# Changing a nanobody's loops against a HicA family toxin

The surface this nanobody covered on its target, a HicA family toxin from a type II toxin-antitoxin system, took in several strands, part of a helix and neighbouring loops. All structures and binding effects described here were calculated, and only experiments could confirm them.

Target sequence: MSTLTIDAGELTAAEIIDALEDGQRVVVRLEMLGGVHEVTLRHDGTTYYCDTPTTLHKHDSADEMRTCIERMGYGRD

Starting nanobody: QVQLVESGGGVVQPGRSLRLSCAASGFTLSDYPMGWYRQAPGKQRELVASILGDFGERYYADSVKGRFTISRDNSKNTMYLQMNSLKPEDTAVYYCAKLNFRLSGNRGNVWGQGTQVTVSS

Predicted starting complex, target first:
């Protein structure tokens, strides 16, 4: 099982989803005033997870996860 | 199309409270990461509080923790900043922003026009 670390916007949402479905963990680095934050994205075969420093968020489908990735700015385009 | 309009600023004495509002149009506010920034004269714009998309996770600068509360009302497409126990060092122009984490710094944020908050005796 491998971990892919990216900057926000380095991969498209589709590329991130493909990596998750291939069993990779994707760590997205977010830069904002006050520092760098990391969000871990993963898929356990059934559920997609968005693990922030304070909260774990779950999505039941690739479409829901894609929407989250796009709106939060984790992905390009 | 996408617009943010701040209101609620004013002049108040130390120890008092103000509530800022940020009315959003052209997008659904709760779907995106949003924040409040402030800029004091001669200083850089700094993040004060943020609320992250569907998660609702909230972040505060250390200088305002315990005194400021960020919130939103989805039925009005409006974000708020409740500022309690105000201090002279809170004097600044306050901006709401639709955040863009893809780019460094403030690049790609959508900004409102700002509302002045002045805290003085």
């Amino acid at each position: 099982m491998s971990t892919l670390t990216i900057d926000a916007g380095e991969l498209t949402a589709a590329e991130i989803i493909d990596a998750l479905e291939d069993g990779q963990r994707v760590v997205v680095r977010l830069e904002m005033l006050g520092g760098v934050h990391e969000v871990t994205l993963r898929h356990d075969g059934t559920t997609y997870y968005c693990d922030t420093p304070t909260t774990l968020h779950k999505h039941d489908s690739a479409d829901e996860m894609r929407t989250c990735i796009e709106r939060m700015g984790y992905g390009r385009d | 199309q996408v617009q943010l309009v701040e209101s609620g600023g004013g002049v108040v004495q130390p120890g008092r409270s103000l509530r800022l509002s940020c009315a959003a149009s052209g997008f659904t506010l709760s779907d995106y990461p949003m924040g409040w920034y402030r800029q004091a004269p001669g200083k850089q714009r700094e993040l004060v509080a943020s609320i992250l998309g569907d998660f609702g996770e909230r972040y505060y600068a250390d200088s305002v923790k315990g005194r400021f509360t960020i919130s939103r009302d989805n039925s009005k497409n409006t974000m708020y900043l409740q500022m309690n126990s105000l201090k002279p060092e809170d004097t600044a122009v306050y901006y709401c922003a639709k955040l863009n984490f893809r780019l460094s710094g403030n690049r790609g944020n959508v900004w409102g026009q700002g509302t002045q908050v002045t805290v003085s005796s």

Numbering runs sequentially along each chain, without an antibody scheme. The starting design could not be placed reliably on the toxin. Each variant was compared with its parent, the best design up to that point.

## Leu52 to Met, Phe101 to Ile, Ser104 to Arg and Asn106 to Gly

Predicted affinity rose with these four changes, and the variant became the parent. A defined complex emerged, with Met52 in CDR2 against the target's Met32 and Met72. In CDR3, Ile101 met target Leu30, Met72 and Gly73, Arg104 grazed target Glu31, and Gly106 made no lasting contact. Covering that hydrophobic patch plausibly helped, though no single change could be credited.

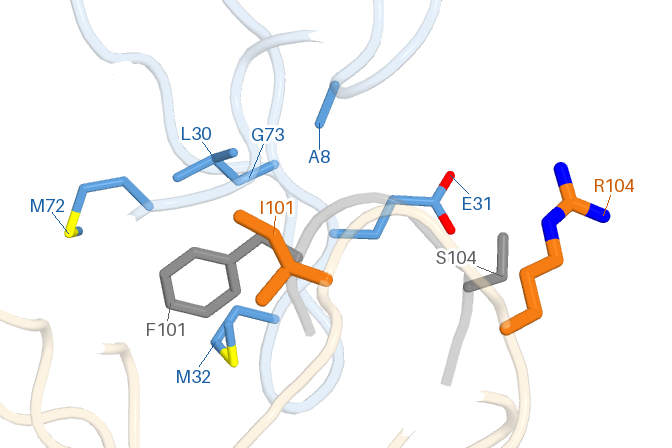
Phe101 to Ile and Ser104 to Arg near target Leu30, Glu31, Met32 and Met72, with old side chains gray, new ones orange and target residues blue. Throughout, dashed lines are the polar contacts of just the one model drawn; the discussion ignores those that don't recur across predictions.

## Arg102 to Asn

Changing Arg102 to Asn in CDR3 was predicted to diminish binding. The arginine had lain against target Gly9 and Gly73, hydrogen-bonded to the backbone of Glu70 and Gly75, and formed a salt bridge with Asp77. Asparagine has neither that reach nor the charge, which may explain why the variant had no reliable placement.

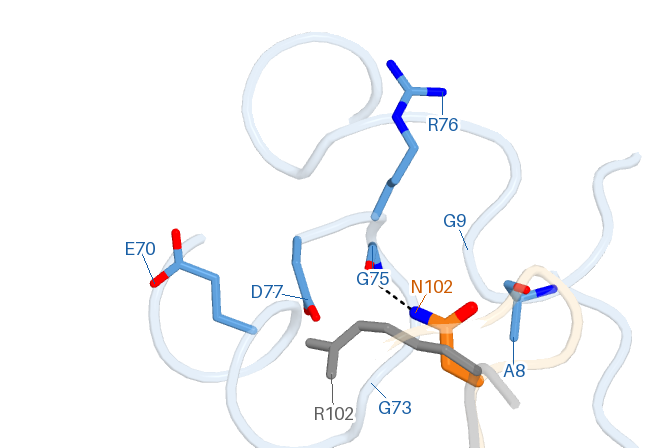
Arg102 to Asn, with target Gly9, Glu70, Gly73, Gly75 and Asp77.

## Glu57 to Leu

With Glu57 changed to Leu in CDR2, computed binding went down. The glutamate had hydrogen-bonded to the target's Thr52, Thr54 and Thr55. Leucine's side chain offers nothing to those hydroxyl groups, a likely reason that the modelled complex became uncertain.

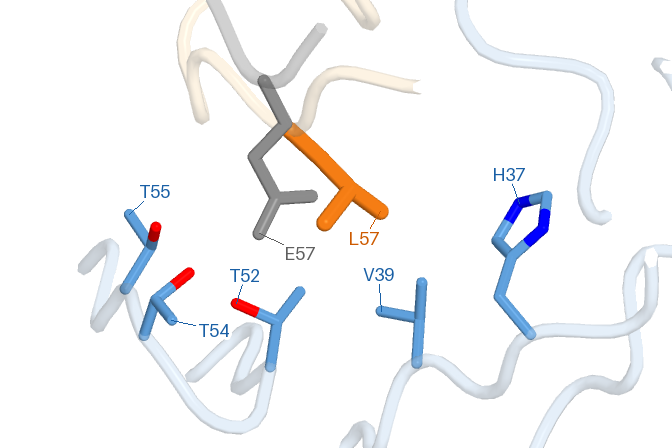
Glu57 to Leu beside target Thr52, Thr54 and Thr55.

## Glu57 to Ser

Glu57 to Ser had a strongly negative predicted effect, and no trustworthy complex emerged. Polarity alone was apparently insufficient here. Serine can form hydrogen bonds, but it is uncharged and was probably too short to span the target's three threonines.

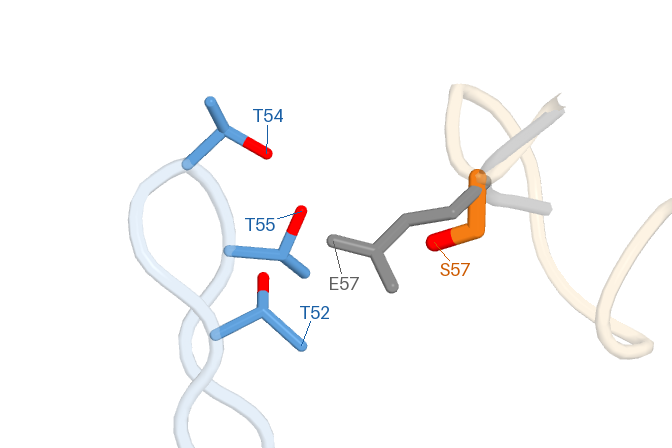
Glu57 to Ser, laid onto the parent's pose, with target Thr52, Thr54 and Thr55.

## Tyr32 to Phe and Met52 to Gly

When these two changes were combined, predicted affinity fell sharply. Tyr32 in CDR1 had rested on target Arg71, while Met52 had bridged the target's Met32 and Met72. Removing a whole side chain from that patch could explain why the binder lost its defined position, but the missing tyrosine hydroxyl may also have mattered.

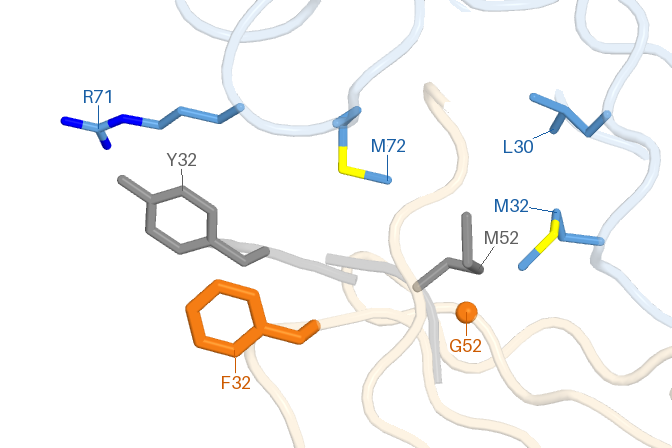
Met52 to Gly and Tyr32 to Phe, with target Leu30, Met32, Arg71 and Met72.

## Asp31 to Gln, Pro33 to Val, Ser50 to Gln and Glu57 to His

This set of CDR1 and CDR2 changes was predicted to diminish binding greatly. In the parent, Asp31 had formed a salt bridge with target Arg71, Pro33 had sat on target Met72, and Ser50 had brushed target Met32 and Leu33. The variant could not be placed convincingly. It lacked two interacting carboxylates, counting Glu57 at the threonines, but their share of the loss was not isolated.

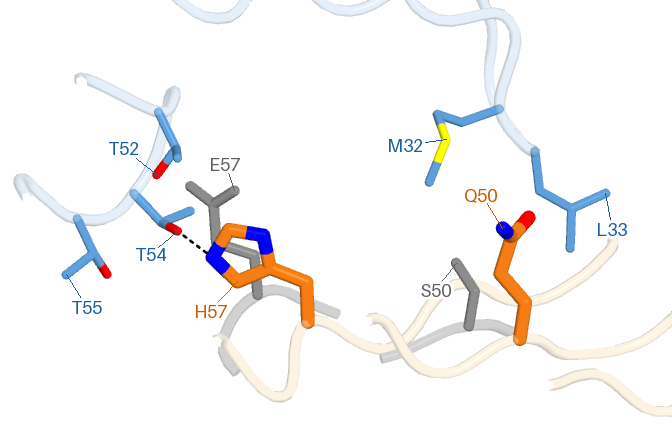
Glu57 to His and Ser50 to Gln, with target Met32, Leu33, Thr52, Thr54 and Thr55.

## Tyr32 to Phe, Met52 to Phe, Arg58 to Thr and Ile101 to Phe

Computed binding went down steeply for this combination. Arg58 had made no persistent contact, whereas Tyr32 had leaned on target Arg71, and Met52 and Ile101 had shared target Met72. Two new rings over one patch may have crowded each other, although there was no dependable complex in which to check.

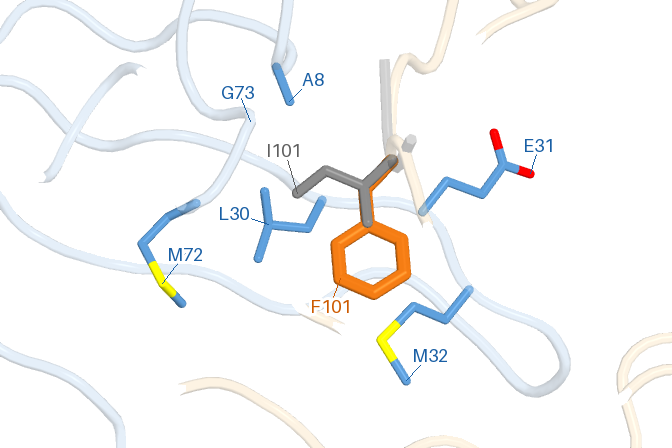
Ile101 to Phe, with target Leu30, Met32, Met72 and Gly73.

## Asp31 to Ile, Met52 to Phe, Ile101 to Phe and Arg107 to Glu

The predicted effect of these four changes was negative. The same pair of phenylalanines appeared, now with the salt bridge to target Arg71 removed and a charge reversed at binder position 107, which had held no steady contact. The binding geometry was again unresolved, and the causes could not be separated.

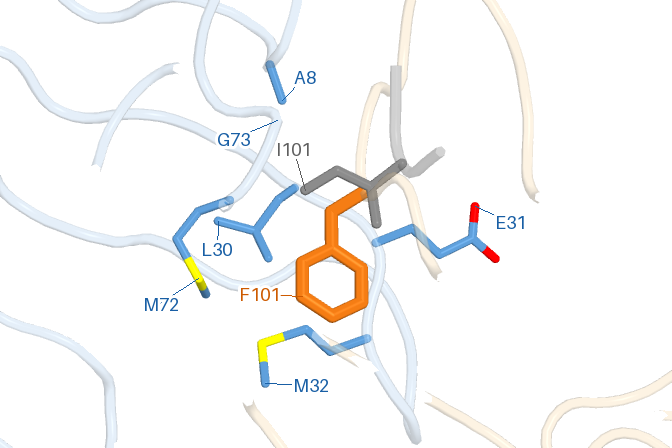
Ile101 to Phe near target Ala8, Leu30, Met32 and Met72.

## Leu99 to Ile and Ile101 to Phe

Together, these CDR3 changes were predicted to boost binding, and both were carried forward. The restored Phe101 lay on target Leu30 and Met32, giving up isoleucine's contacts with Met72 and Gly73, while Arg102 gained packing against target Asp77. Neither residue at 99 engaged the toxin steadily, so any contribution there was probably indirect. A ring at 101 was evidently acceptable alongside Met52 and Ile99.

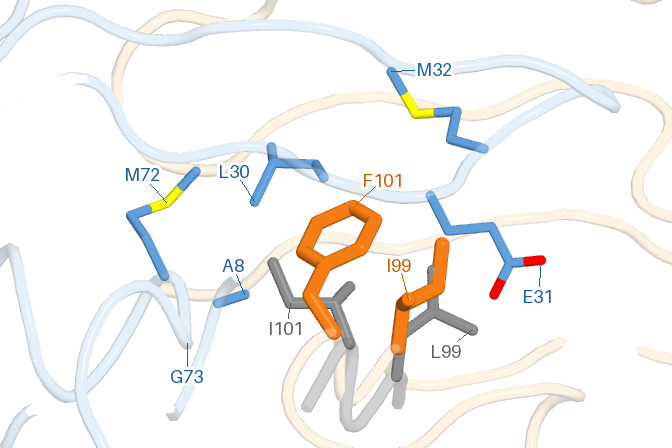
Ile101 to Phe and Leu99 to Ile, with target Leu30, Met32 and Met72.

## Arg104 to Tyr

On changing Arg104 to Tyr, predicted affinity fell a long way. The arginine had only skimmed target Asp7 and Glu31. Tyrosine found no stable partner, and Arg102 lost its packing on target Asp77. Attraction between opposite charges needs no tight contact, so the arginine may have contributed more than its light touch suggested.

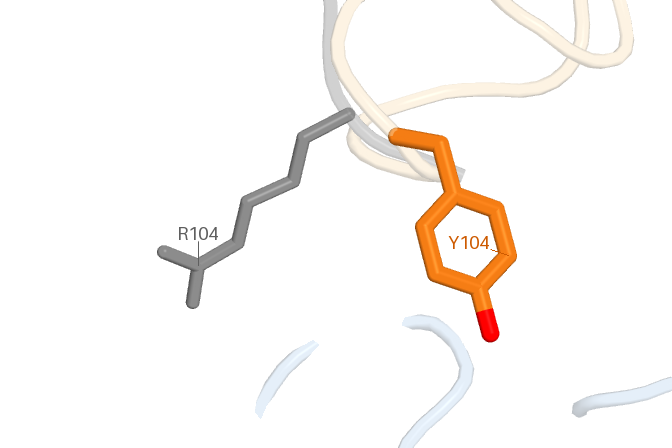
Arg104 to Tyr, with the parent laid onto the new pose and no target residue close enough to draw.

## Asn100 to Asp

Asn100 to Asp sent computed binding up, giving a new parent. Neither side chain at this CDR3 position held a contact with the toxin. Arg102 actually lost its hydrogen bonds to the backbone of target Glu70 and Gly75, along with its packing on Asp77. The contacts did not explain the gain.

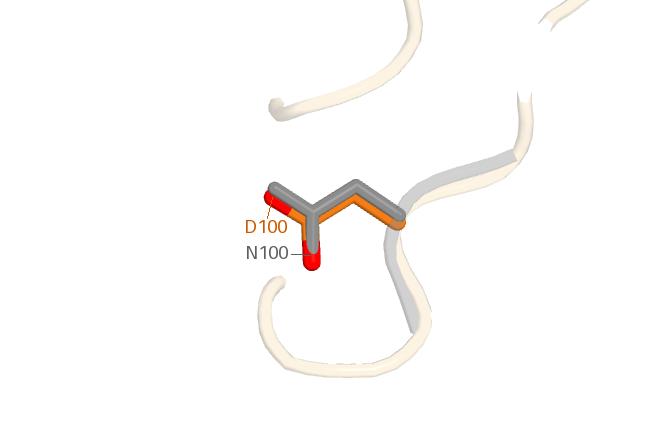
Asn100 to Asp, with no target residue near enough to show.

## Tyr32 to Val and Phe101 to Ile

This pair had a large negative predicted effect. Val32 scarcely reached target Arg71, where tyrosine had packed, and framework Leu47 came away from target Met32. Ile101 also left Met32, though it touched target Ala8, Leu30, Gly73 and Tyr74 and made a main-chain hydrogen bond with Glu31. Binder Leu103 added contacts with target Asp7, Arg29 and Leu30. These additions apparently could not offset poorer coverage of the target's Arg71 and Met32.

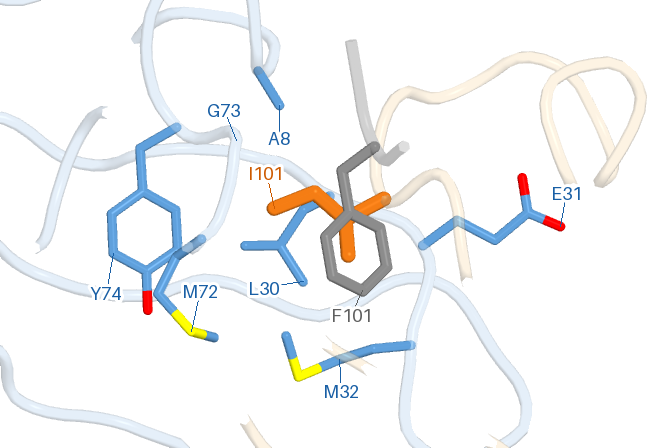
Phe101 to Ile among target Ala8, Leu30, Glu31, Met32, Gly73 and Tyr74.

## Asp54 to Glu

Lengthening Asp54 to Glu in CDR2 had a positive predicted effect, and the change was kept. It preserved the charge and added one methylene group. Neither residue touched the target consistently, so direct contacts offered no explanation.

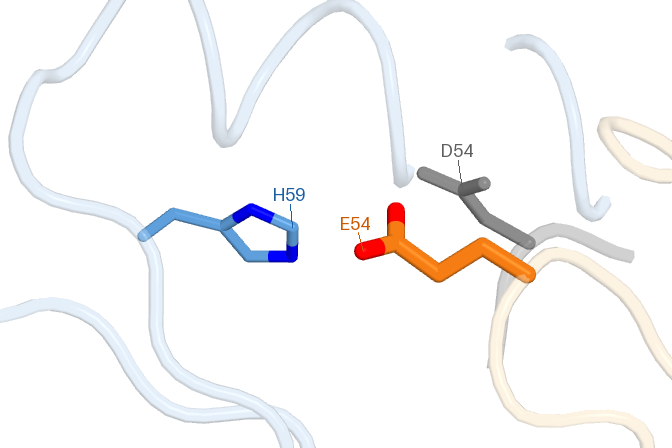
Asp54 to Glu, with target His59.

## Tyr59 to Thr

Tyr59 to Thr in CDR2 was predicted to diminish binding substantially. Threonine still touched target Met32, as tyrosine had, but binder Met52 lost its hold on that residue. New contacts from Glu57 to target Thr52 and from Leu103 to target Asp7 and Ala8 did not compensate. The broad ring probably enclosed the target's methionine better than a small polar side chain could.

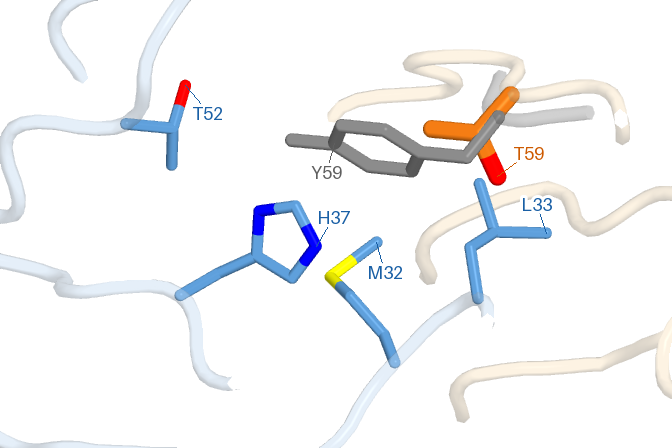
Tyr59 to Thr, with target Met32, Leu33, His37 and Thr52.

## Met52 to Phe, Ile99 to Leu, Arg104 to Ser and Gly105 to Ser

Predicted affinity fell markedly with these four changes. Phe52 retained both target methionines and added Leu30, neighbouring CDR2 contacts shifted, and positions 99 and 105 stayed off the interface. In this parent, Arg104 formed a salt bridge with target Asp7, whereas Ser104 merely grazed Glu31. Losing that charge was a plausible cost, consistent with Arg104 to Tyr, but it was not isolated here.

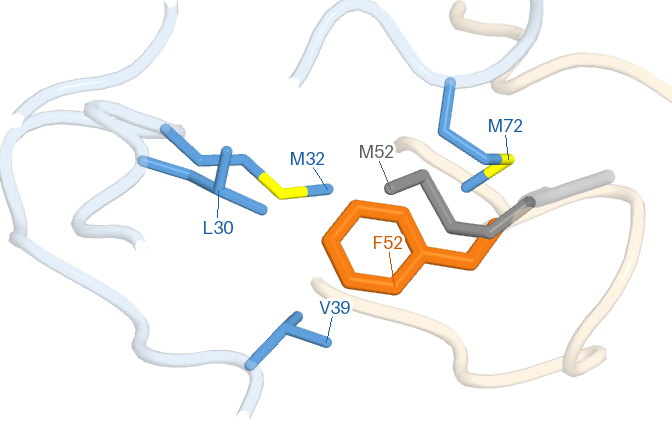
Met52 to Phe, with target Leu30, Met32, Val39 and Met72.

## Tyr32 to Glu, Met52 to Phe, Tyr59 to Leu and Arg102 to Tyr

With these changes across all three CDRs, computed binding went far down. Each replaced an interface residue: Tyr32 on target Arg71, Met52 on the two target methionines, Tyr59 on target Met32, and Arg102 on target Ala8, Gly9 and Gly73. No credible complex remained to show which loss mattered most.

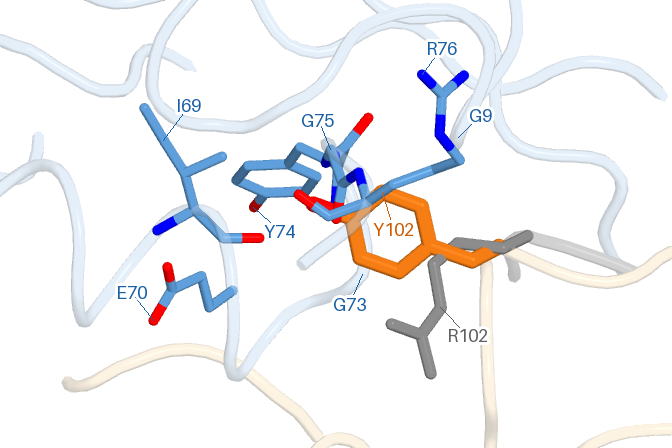
Arg102 to Tyr, laid onto the parent's pose, with target Gly9, Glu70, Gly73 and Gly75.

## Gly53 to Asp

The predicted effect of Gly53 to Asp in CDR2 was strongly negative. Glycine had lightly touched target Met72. Aspartate packed against it, and binder Met52 lost its own contact there. A carboxylate thus seemed to displace a well-matched hydrophobic partner, although glycine's backbone freedom may also have counted.

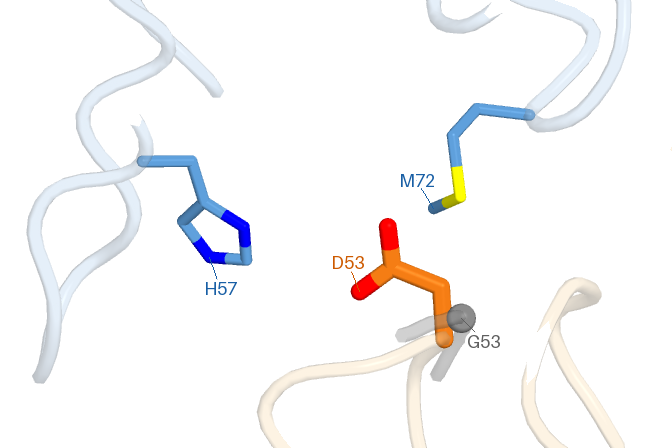
Gly53 to Asp, with target His57 and Met72.

## Glu57 to Tyr and Phe101 to Tyr

Introducing both tyrosines made predicted affinity fall steeply. In this parent, Glu57 lay against target Thr55 and hydrogen-bonded to target His57, and Tyr57 exchanged both for packing on Thr52. Tyr101 stayed on target Leu30 and Met32, but binder Met52 slipped off Met32. Framework Tyr37 and Leu47 gained contacts with target Leu33, as did Phe55 with target His59. Either the lost carboxylate or a hydroxyl brought to the hydrophobic patch could have been responsible.

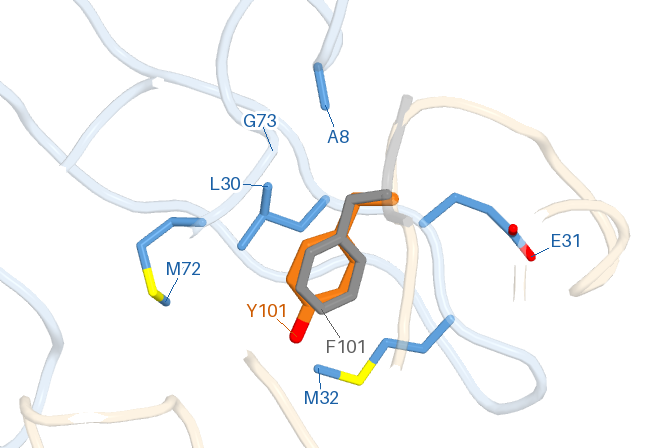
Phe101 to Tyr, with target Leu30, Met32 and Met72.

## Met52 to Leu and Glu54 to Asp

Returning both positions to their starting residues brought computed binding down. Leu52 only brushed target Leu30, Met32 and Met72, suggesting that its shorter, branched side chain fitted less snugly than methionine. Asp54 touched target His57, Phe55 reached target Thr52, and Glu57 traded packing on target Thr55 for hydrogen bonds to Thr54 and Thr55. Since Glu54 had earlier been favored on its own, leucine could not take all the blame.

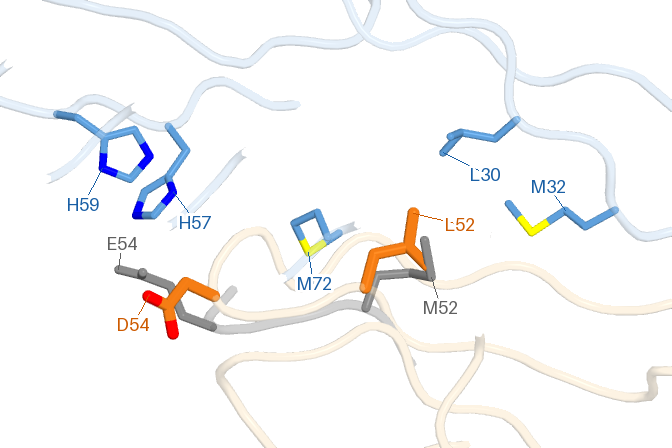
Met52 to Leu and Glu54 to Asp, with target Leu30, Met32, His57, His59 and Met72.

## The final design and what the target favors

The best design was the variant that introduced Asp54 to Glu. Its predicted binding was far better than the starting design's, with a confidently modelled interface. It carried Leu52 to Met, Asp54 to Glu, Leu99 to Ile, Asn100 to Asp, Ser104 to Arg and Asn106 to Gly.

Final sequence: QVQLVESGGGVVQPGRSLRLSCAASGFTLSDYPMGWYRQAPGKQRELVASIMGEFGERYYADSVKGRFTISRDNSKNTMYLQMNSLKPEDTAVYYCAKIDFRLRGGRGNVWGQGTQVTVSS

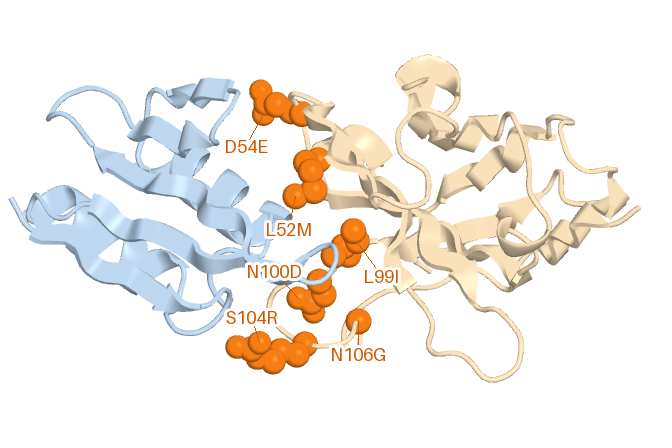
The final complex, with the target pale blue, the binder pale orange and side chains that differ from the start as orange spheres.

The predictions favored hydrophobic cover for the target's Leu30, Met32, Leu33 and Met72, supplied by a flexible Met52, aromatic Tyr59 and Phe101, and Pro33 and Leu47. Around that centre they favored Asp31 and Tyr32 against target Arg71, and Phe55 and a long, acidic Glu57 against target Thr55 and His57. In CDR3 they favored long, positive side chains, with Arg102 along the target's loops and Arg104 at target Asp7. Glu54 and Asp100 improved predicted binding without steady contacts.

The models argued against replacing either arginine or Glu57, shrinking Tyr59, or putting aspartate in place of Gly53. Every variant that replaced Met52 also fared worse, though always alongside other changes. Extra contacts elsewhere never rescued predicted affinity when packing on the target's two methionines had loosened.